The target is a helicase-associated domain-containing protein from an unclassified Pseudofrankia, possibly a single domain of it.

Target sequence: MSAPPDPAAEAEAAEFERGLHAIRVHAAGHGTTEVPHGYVDESGFPLAVWVAVQREAHLEQRLGDARRAALVRLPGWRWLWRLSARLDRCDLLRPHSELENDSSQAR

Starting antibody Fv, with VH and VL each numbered sequentially: VH: QVQLVESGGGSVQPGRSLRLSCEASGFTFRVSVLHWVRQPPGKGLEWVSSIVSVAPFIAYADSVKGRFTISRDNARNSLYLQMNSLRLEDTAFYYCAKEDIPFVPSAPYKEYWGQGTLVTVSS VL: QSVLTQPPSASGTPGQRVTISCSGSSSNIGALGVYWYQQLPGTAPKLLIYRNNERPSGVPDRFSGSRSGTSASLAISGLRSEDEADYYCAARDNNNTFTRVFGTGTKVTVL

Here is the predicted structure of the unmutated complex.
């Protein structure tokens, strides 16, 4: 009476847990979950990309409640990129990818 | 099993525009960085632009900023390069490449390249 | 315009070891490591080395890579005639890791 495991869903869950571990280690060492654009941690984990994936999933309402709860407990977690720090690169990403008035204020 | 095929190359005069396409087949959905890389005939490789497949990260080489625009259409498994204000030095083979991002240690690094499409800018 | 610097050529006889250097900066090779590509005439580049010293499946172990500070090196041991090709290093930049900055290229000739 059980549904067969979905290999794609299991892989995605493993990737979330790996990233959650990486961002927790980062936060423990730096006091914040803010990462530089494109940041890769000491183990070679592409942490900035992983953060972006979570933020996009949230903005598209695809991030489950348990994952969202785990992320918002992290120190300094934000749902929007800090626009002013990267304006020379953000003019191609500005309005469609960042909603400064949106989720970080509601949290 | 992933195949990348570039198209849209051709000959144009300086100041004109072209749009390159790269279509993926055999694609399994994975977070990726997609690249355009060019090579003038008889010369070296030059990175042009990159975009992350599921995130709003885009980068351009200084030589093309303000003239070229990278974009993607995930529903069509397609990558694009809009090339405006073309110059003689933009003449090159243009390759697309896809770099899968392994978020777990057991996943191997995978990188795929197309065979290129030629863009010739001449008067 | 970021560019990694390589010697324009290198040569050796069959069986010898050839090394190719790649010089970058603290923001690219020094921070995020190096990739190496082989390009045979008339073909797309082929990845030989990623993350400084790792080989994709199918790449022979006579190709090896290393990084020290802001420089990297590719070594080709047991040089063979089919190794005659152009070789490029590449790196990401710490200010934008989605980039792939290439080196100037090295033509390896097998004598």
């Amino acid at each position: 009476m059980s549904a067969p495991p979905d290999p794609a869903a299991e892989a995605e869950a493993a990737e979330f847990e790996r990233g959650l571990h990486a961002i927790r280690v980062h936060a423990a060492g730096h006091g914040t979950t803010e990462v530089p654009h494109g940041y890769v941690d000491e183990s070679g984990f592409p942490l900035a990309v992983w953060v972006a994936v979570q933020r996009e999933a949230h903005l598209e309402q695809r991030l489950g409640d348990a994952r969202r709860a785990a992320l918002v407990r992290l120190p300094g977690w934000r749902w929007l990129w800090r626009l002013s720090a990267r304006l020379d690169r953000c003019d191609l990403l500005r309005p469609h990818s960042e909603l400064e008035n949106d989720s970080s204020q509601a949290r | 099993q992933v195949q990348l095929v570039e198209s849209g190359g051709g000959s144009v005069q300086p100041g004109r525009s072209l749009r390159l396409s790269c279509e993926a087949s055999g694609f399994t959905f994975r977070v990726s960085v997609l690249h355009w890389v060019r090579q003038p005939p008889g010369k070296g490789l030059e990175w042009v632009s990159s975009i992350v497949s599921v995130a709003p990260f885009i980068a351009y080489a200084d030589s093309v900023k303000g003239r070229f625009t990278i974009s993607r259409d995930n529903a069509r498994n397609s990558l694009y390069l809009q090339m405006n204000s073309l110059r003689l030095e933009d003449t090159a083979f243009y390759y697309c490449a896809k770099e899968d991002i392994p978020f777990v240690p057991s996943a191997p690094y995978k990188e795929y390249w197309g065979q290129g499409t030629l863009v010739t800018v001449s008067s | 315009q970021s560019v990694l610097t390589q010697p324009p050529s290198a040569s050796g006889t069959p069986g010898q070891r050839v090394t190719i250097s790649c010089s970058g900066s603290s923001s690219n090779i020094g921070a995020l490591g190096v990739y190496w590509y082989q390009q045979l005439p008339g073909t797309a580049p082929k990845l030989l080395i990623y993350r400084n010293n790792e080989r994709p499946s199918g790449v022979p172990d006579r190709f090896s890579g290393s990084r020290s500070g802001t420089s990297a090196s590719l070594a080709i041991s047991g040089l063979r005639s089919e190794d005659e090709a152009d070789y490029y290093c590449a790196a990401r930049d710490n200010n934008n890791t989605f980039t792939r900055v290439f080196g100037t290229g090295t033509k390896v000739t097998v004598l």

Every structure and effect reported here comes from prediction, and none is measured.

Candidate 1 combines VH V33L with VL A31G/N94K and is predicted to bind more tightly than the start. VL N94 only grazes target H37, and none of the new side chains holds a steady contact. Elsewhere, VH F103 in CDR-H3 extends its packing to target V49 and V53. The benefit may therefore be indirect, and it cannot be assigned to one substitution. This becomes the running best.

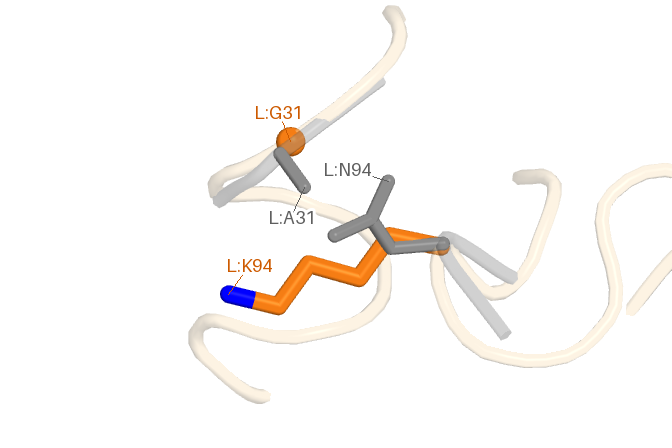
VL N94K and A31G, with old side chains gray and new ones orange; target residues, blue in these close-ups, are too distant to be drawn here. The close-ups each come from a single predicted structure, whose polar contacts are dashed; the text follows the consensus of the predictions, so the two can differ.

Candidate 2, VH V54A/F103E with VL L32Q, underperforms badly in silico. No reliable pose emerges, so only the old contacts offer clues. VH F103 lies against target E15, F45, P46, V49, W50 and V53, and glutamate would put a negative charge into this mostly nonpolar patch, beside an acidic residue. VL L32Q also makes polar a side chain that packs on target V40, while VH V54 has little contact to lose.

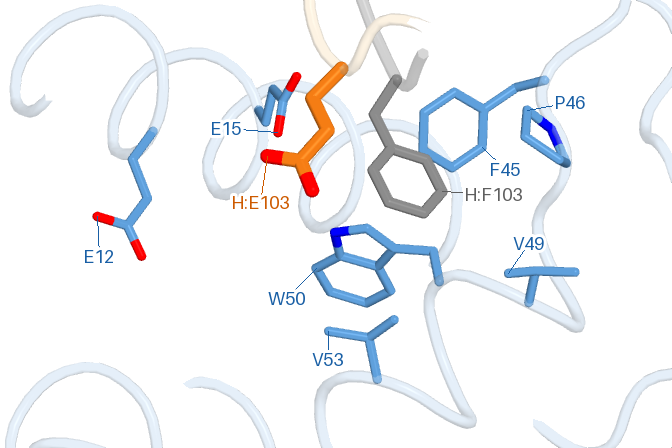
VH F103E laid onto the earlier pose, among target E15, F45, P46, V49, W50 and V53.

With VH V31T/P56G/F57Y in candidate 3, computed binding goes down. VH T31 loses the valine's contact with target V53. In CDR-H2, G56 hardly reaches target W81, where proline packs, and Y57 keeps target H37 and W81 but lets go of A48, V49 and A52. The shifted pose adds a hydrogen bond from VH N74 to target E56 and packing of VL T97 on target G38, apparently too little to compensate.

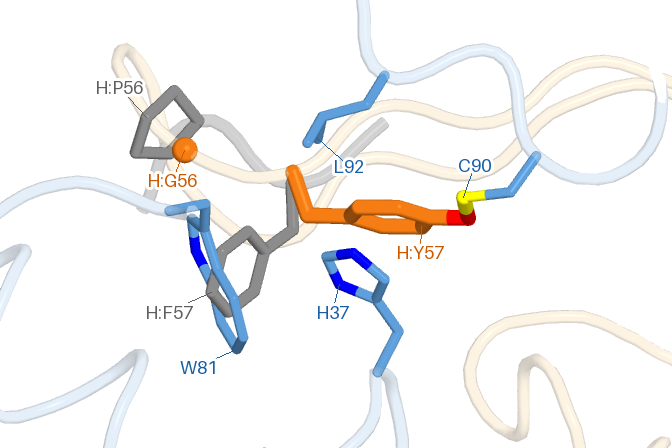
VH F57Y and P56G with target H37, W81, C90 and L92.

Candidate 4 carries VH A55V/P56S/P102E and is expected to be a weaker binder. Its placement on the target is uncertain. In the running best, VH A55 and P102 just brush target A52 and P46, respectively, so the clearest contact at stake is VH P56 on target W81. Serine offers neither proline's nonpolar ring nor its backbone restraint, although the other substitutions may contribute.

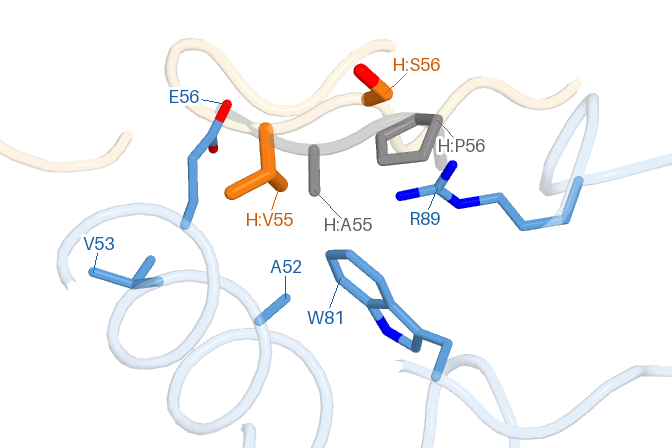
VH P56S and A55V near target A52, V53, E56 and W81.

Candidate 5, VH V52A/F57W/F103S, is predicted to bind far more weakly and cannot be placed with confidence. VH V52 is only marginally in contact with target V49, but both phenylalanines pack broadly. Serine is too small and polar to cover the patch under VH F103, and tryptophan may not fit where VH F57 meets target H37, A48, V49, A52 and W81.

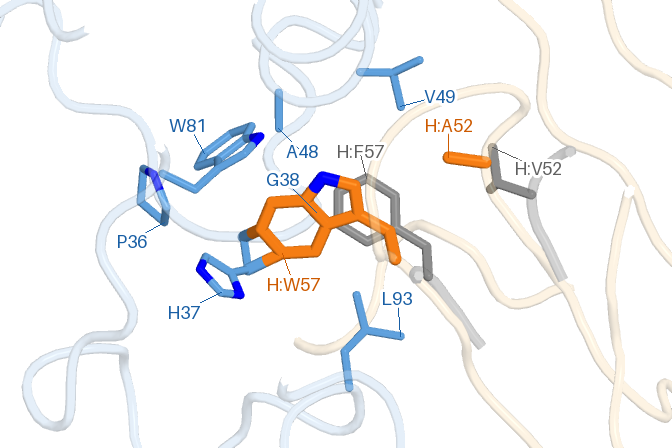
VH F57W and V52A near target H37, G38, A48, V49 and W81.

Candidate 6 has the single substitution VL T99Y, and it underperforms in silico. Neither threonine nor tyrosine at this CDR-L3 position makes a steady target contact. The pose moves and VH V52 gains packing on target V49, which leaves the decline unexplained.

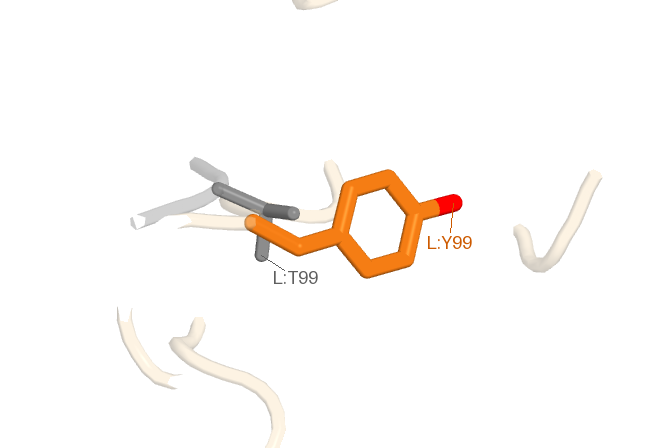
VL T99Y, with no target residue close enough to be drawn.

For candidate 7, VH P56L/P102Y with VL F98V, computed binding goes down. VH L56 gives up target W81 for glancing contacts with E56 and L93, and VH Y102 only skims target E15 and P46. VL V98 loses the phenylalanine's packing on target G38 and V49. As the pose shifts, VH V52, V54 and A55 settle onto the target helix at V49 to V53, but VH F57 leaves target W81 and VH I101 leaves target P46 and V49. These losses seem to outweigh the gains.

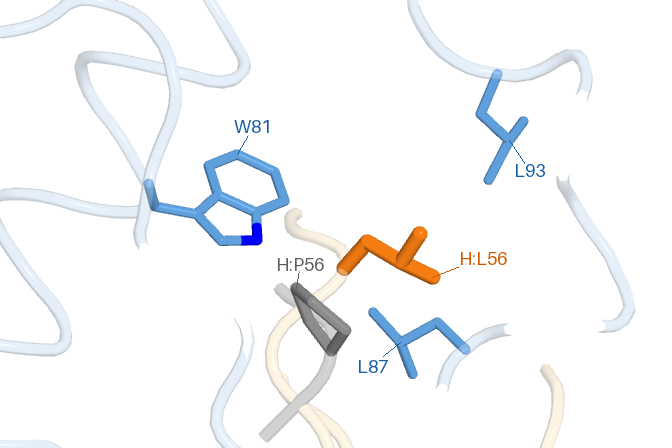
VH P56L with target W81, L87 and L93.

Candidate 8, VH F57Y/P102I with VL F98Y, leaves computed binding about unchanged. In a shifted pose, VH Y57 packs on target H37, A52 and W81 and hydrogen bonds to W81, but loses A48 and V49. VL Y98 keeps target G38 and V49 and adds H37, while VH I102 stays at the fringe of target P46. Tyrosine preserves the six-membered aromatic ring, which may be why this combination is tolerated. Candidate 1 remains the running best.

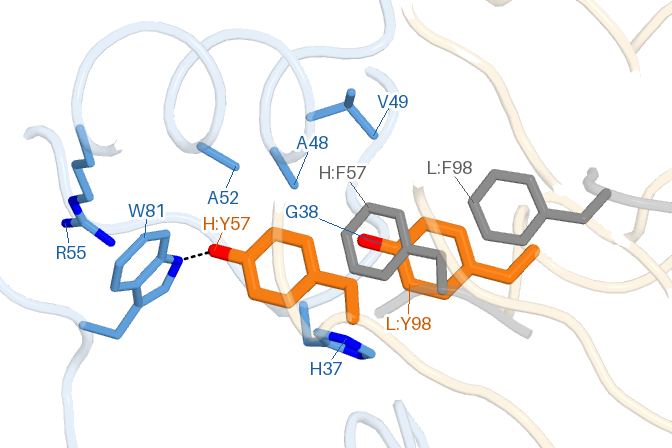
VH F57Y and VL F98Y with target H37, G38, A48, V49, A52 and W81.

Candidate 9 brings together VH A55Q/F103W and VL T97S and is expected to be a much weaker binder. There is no trustworthy pose to inspect. Tryptophan may be too bulky for the site of VH F103, suggesting that aromatic character alone is insufficient. Alternatively, VH Q55 could crowd target A52. VL T97 hydrogen bonds to the target G38 backbone and packs on V40, and serine keeps its hydroxyl but lacks its methyl group.

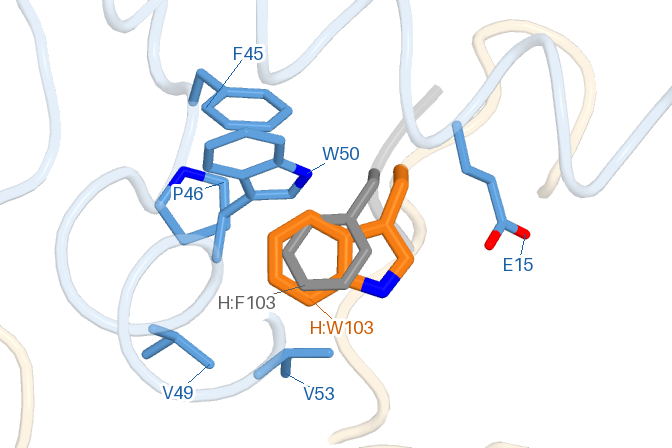
VH F103W among target E15, F45, P46, V49, W50 and V53.

Candidate 10 makes one substitution, VL T97F, and outperforms the running best in silico. Like threonine, phenylalanine hydrogen bonds to the target G38 backbone, doing so through its own main chain, so no hydroxyl is needed. Its ring packs on target V40 and also reaches P46 and V49, and this wider nonpolar coverage plausibly drives the gain. The pose adjusts as well: VH A55 packs on target A52, and VH I58 and F103 gain backbone hydrogen bonds with target H37 and E15, respectively, while VH I101 loosens from target P46. VL T97F is carried forward.

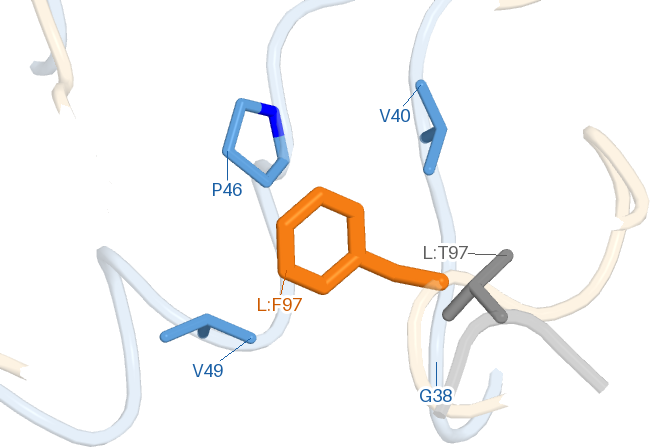
VL T97F with target G38, V40, P46 and V49.

Candidate 11, VH V52R with VL L32Y/F98W, is predicted to bind far more weakly than candidate 10. The model finds no dependable arrangement for it. Every substitution adds bulk, at VH V52 beside target V49, at VL L32 on target V40 and G44, and at VL F98 on target H37, G38 and V49. Crowding is a reasonable guess, as is the cost of placing arginine's charge against a nonpolar surface.

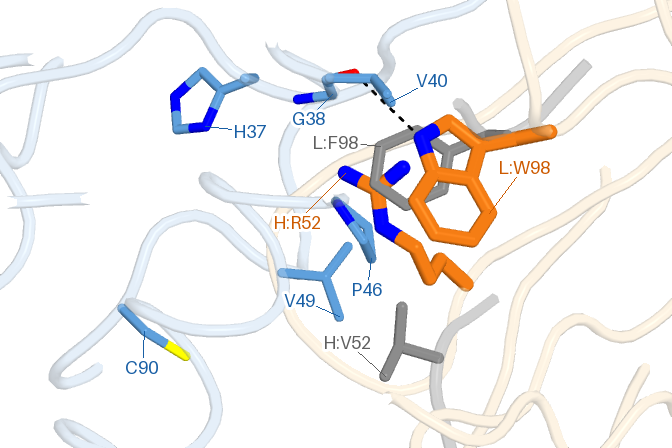
VL F98W and VH V52R near target H37, G38, V40, P46 and V49.

In candidate 12, VH V31I/F103H with VL F98L, computed binding goes down sharply and the pose is unresolved. Histidine keeps a ring at VH 103, but a smaller and more polar one to set against target F45, P46, V49 and W50. VL L98 lacks the flat face that phenylalanine lays on target H37 and G38, and VH I31 enlarges a residue already packed on target V53. Every replacement of VH F103 so far accompanies a large drop, though always alongside other substitutions.

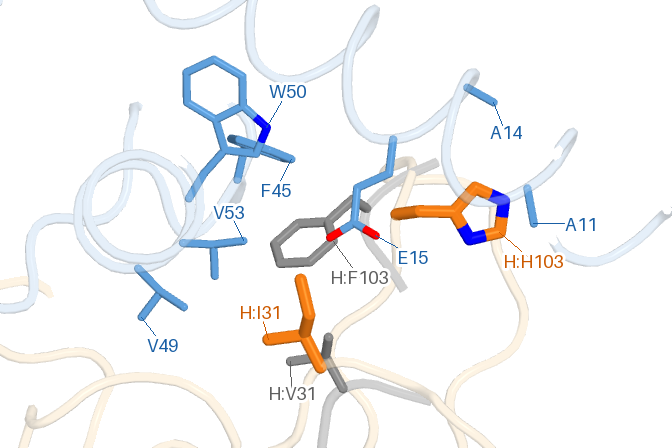
VH F103H and V31I near target E15, F45, V49, W50 and V53.

Candidate 13, VH V54F/F57W with VL F98E, is expected to be a far weaker binder. VH W57 packs on target H37, G38, A48 and A52 but loses V49, W81 and C90. VL E98 trades all its packing for a hydrogen bond to target H37, and VH F54 merely brushes target V53, E56 and R62. The altered pose brings VH A55 onto target V53 but breaks the backbone hydrogen bonds of VH I58 and F103. The new polar contact seems a poor exchange for the aromatic packing lost.

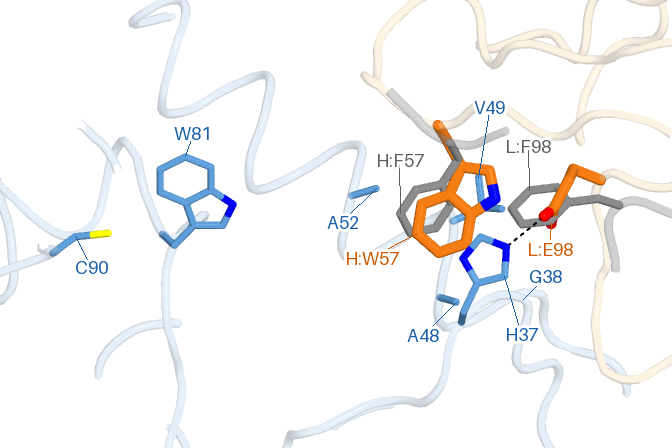
VH F57W and VL F98E with target H37, G38, A48, V49, A52 and W81.

Candidate 14 changes only VL F97H and underperforms by a wide margin in silico. Histidine hydrogen bonds to the backbone of target G38 and V40 and still packs on V40, but it leaves P46 and V49. The pose shifts, VH I101 returns to target P46, and the contacts that VH A55, I58 and F103 gained in candidate 10 disappear. With threonine, phenylalanine and histidine each compared by single substitution, this position appears to reward nonpolar coverage over side-chain hydrogen bonding.

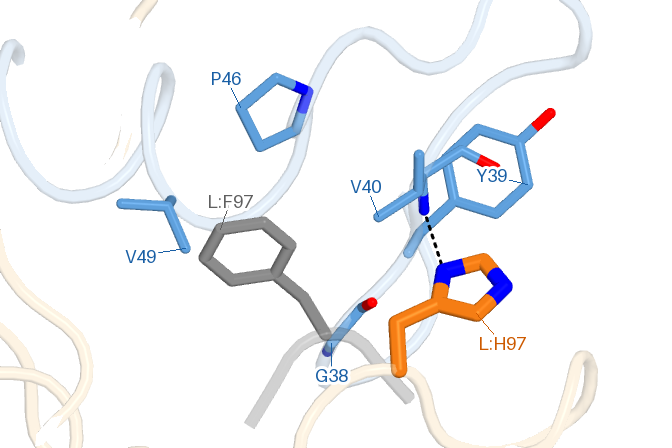
VL F97H with target G38, Y39, V40, P46 and V49.

Candidate 15, VH I101V, is predicted to bind about as tightly as the running best. By now isoleucine has only a light touch on target P46 and V49, and valine keeps that on P46. The pose moves and VH A55 loses its packing on target A52, with little apparent cost. Position 101 seems peripheral in this background, and candidate 10 stays the running best.

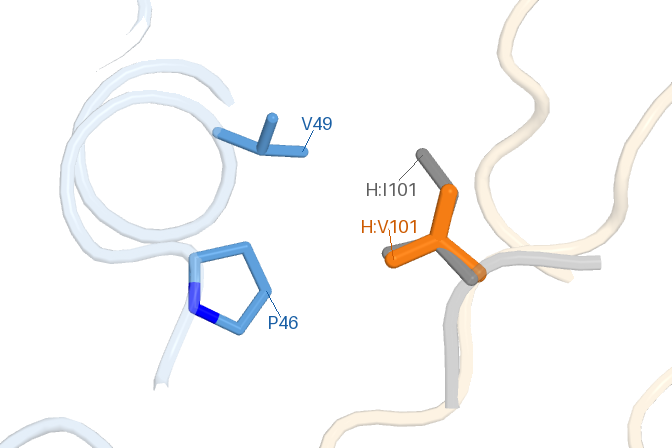
VH I101V beside target P46 and V49.

With VH F29G/P102N/A107Q in candidate 16, computed binding goes up. VH A107 scarcely reaches target E15, whereas the longer glutamine hydrogen bonds to it, its amide being a suitable donor for a carboxylate. VH N102 loses proline's faint contact with target E15, and VH 29 has no steady contact before or after. The pose shifts, costing a salt bridge from VH R30 to target E15, the backbone hydrogen bond of VH F103, and the packing of VH V31 on target V53. The new hydrogen bond may help, but it is not isolated, and the contacts only partly explain the gain. All three substitutions are kept.

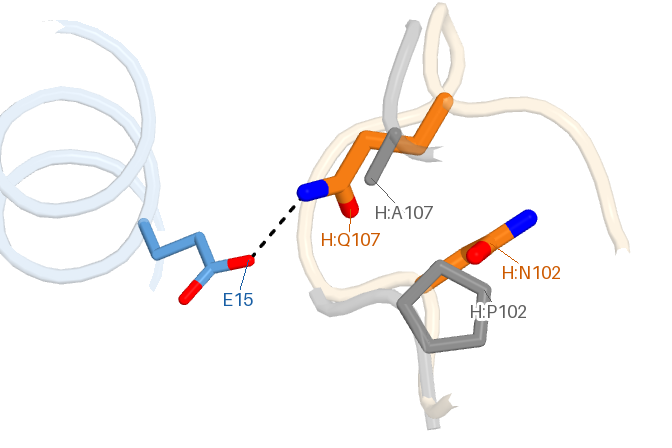
VH A107Q and P102N with target E15.

Candidate 16 is the best design overall. It carries VH F29G/V33L/P102N/A107Q and VL A31G/N94K/T97F, has a confidently modelled interface, and is predicted to bind far more tightly than the start.

Final sequence: VH: QVQLVESGGGSVQPGRSLRLSCEASGFTGRVSLLHWVRQPPGKGLEWVSSIVSVAPFIAYADSVKGRFTISRDNARNSLYLQMNSLRLEDTAFYYCAKEDINFVPSQPYKEYWGQGTLVTVSS VL: QSVLTQPPSASGTPGQRVTISCSGSSSNIGGLGVYWYQQLPGTAPKLLIYRNNERPSGVPDRFSGSRSGTSASLAISGLRSEDEADYYCAARDKNNFFTRVFGTGTKVTVL

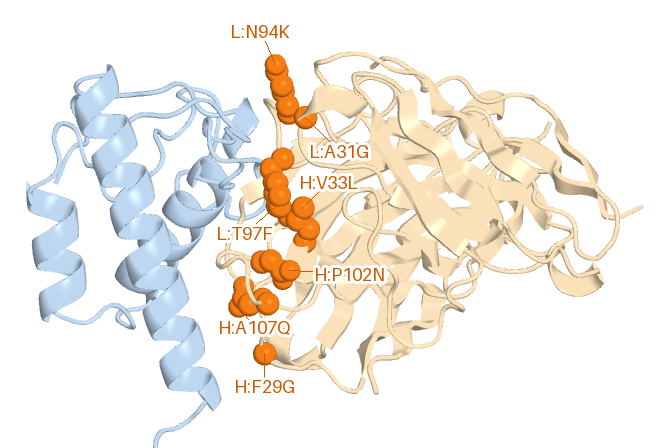
The final complex, with the target pale blue, the binder pale orange and side chains that differ from the start as orange spheres.

Against this target, the predictions favor a largely nonpolar interface built around phenylalanines. VH F103 covers target E15, F45, P46 and W50, VH F57 covers target H37, A48, V49 and A52, and VL F97 and F98 line the target's H37 to P46 loop. The evidence is cleanest for VL 97, where phenylalanine is favored over both threonine and histidine. VH 57 and VL 98 tolerate tyrosine in one combination.

Smaller nonpolar side chains complete the modelled surface: VH P56 on target E56 and W81, VH V52, V54 and A55 along the target helix from V49 to E56, VH V104 on target A14 and E15, and VL L32 on target V40. Hydrogen bonds are made by the backbones of VH I58 and VL F97, to target H37 and G38, and by VH Q107 to target E15. VH 101 and 102 allow some variation.

The predictions disfavor histidine at VL 97 and tyrosine at VL 99. Judging from combined substitutions, they also argue against replacing VH F103 or P56, against tryptophan at VH 57 or VL 98, and against aliphatic or acidic side chains at VL 98.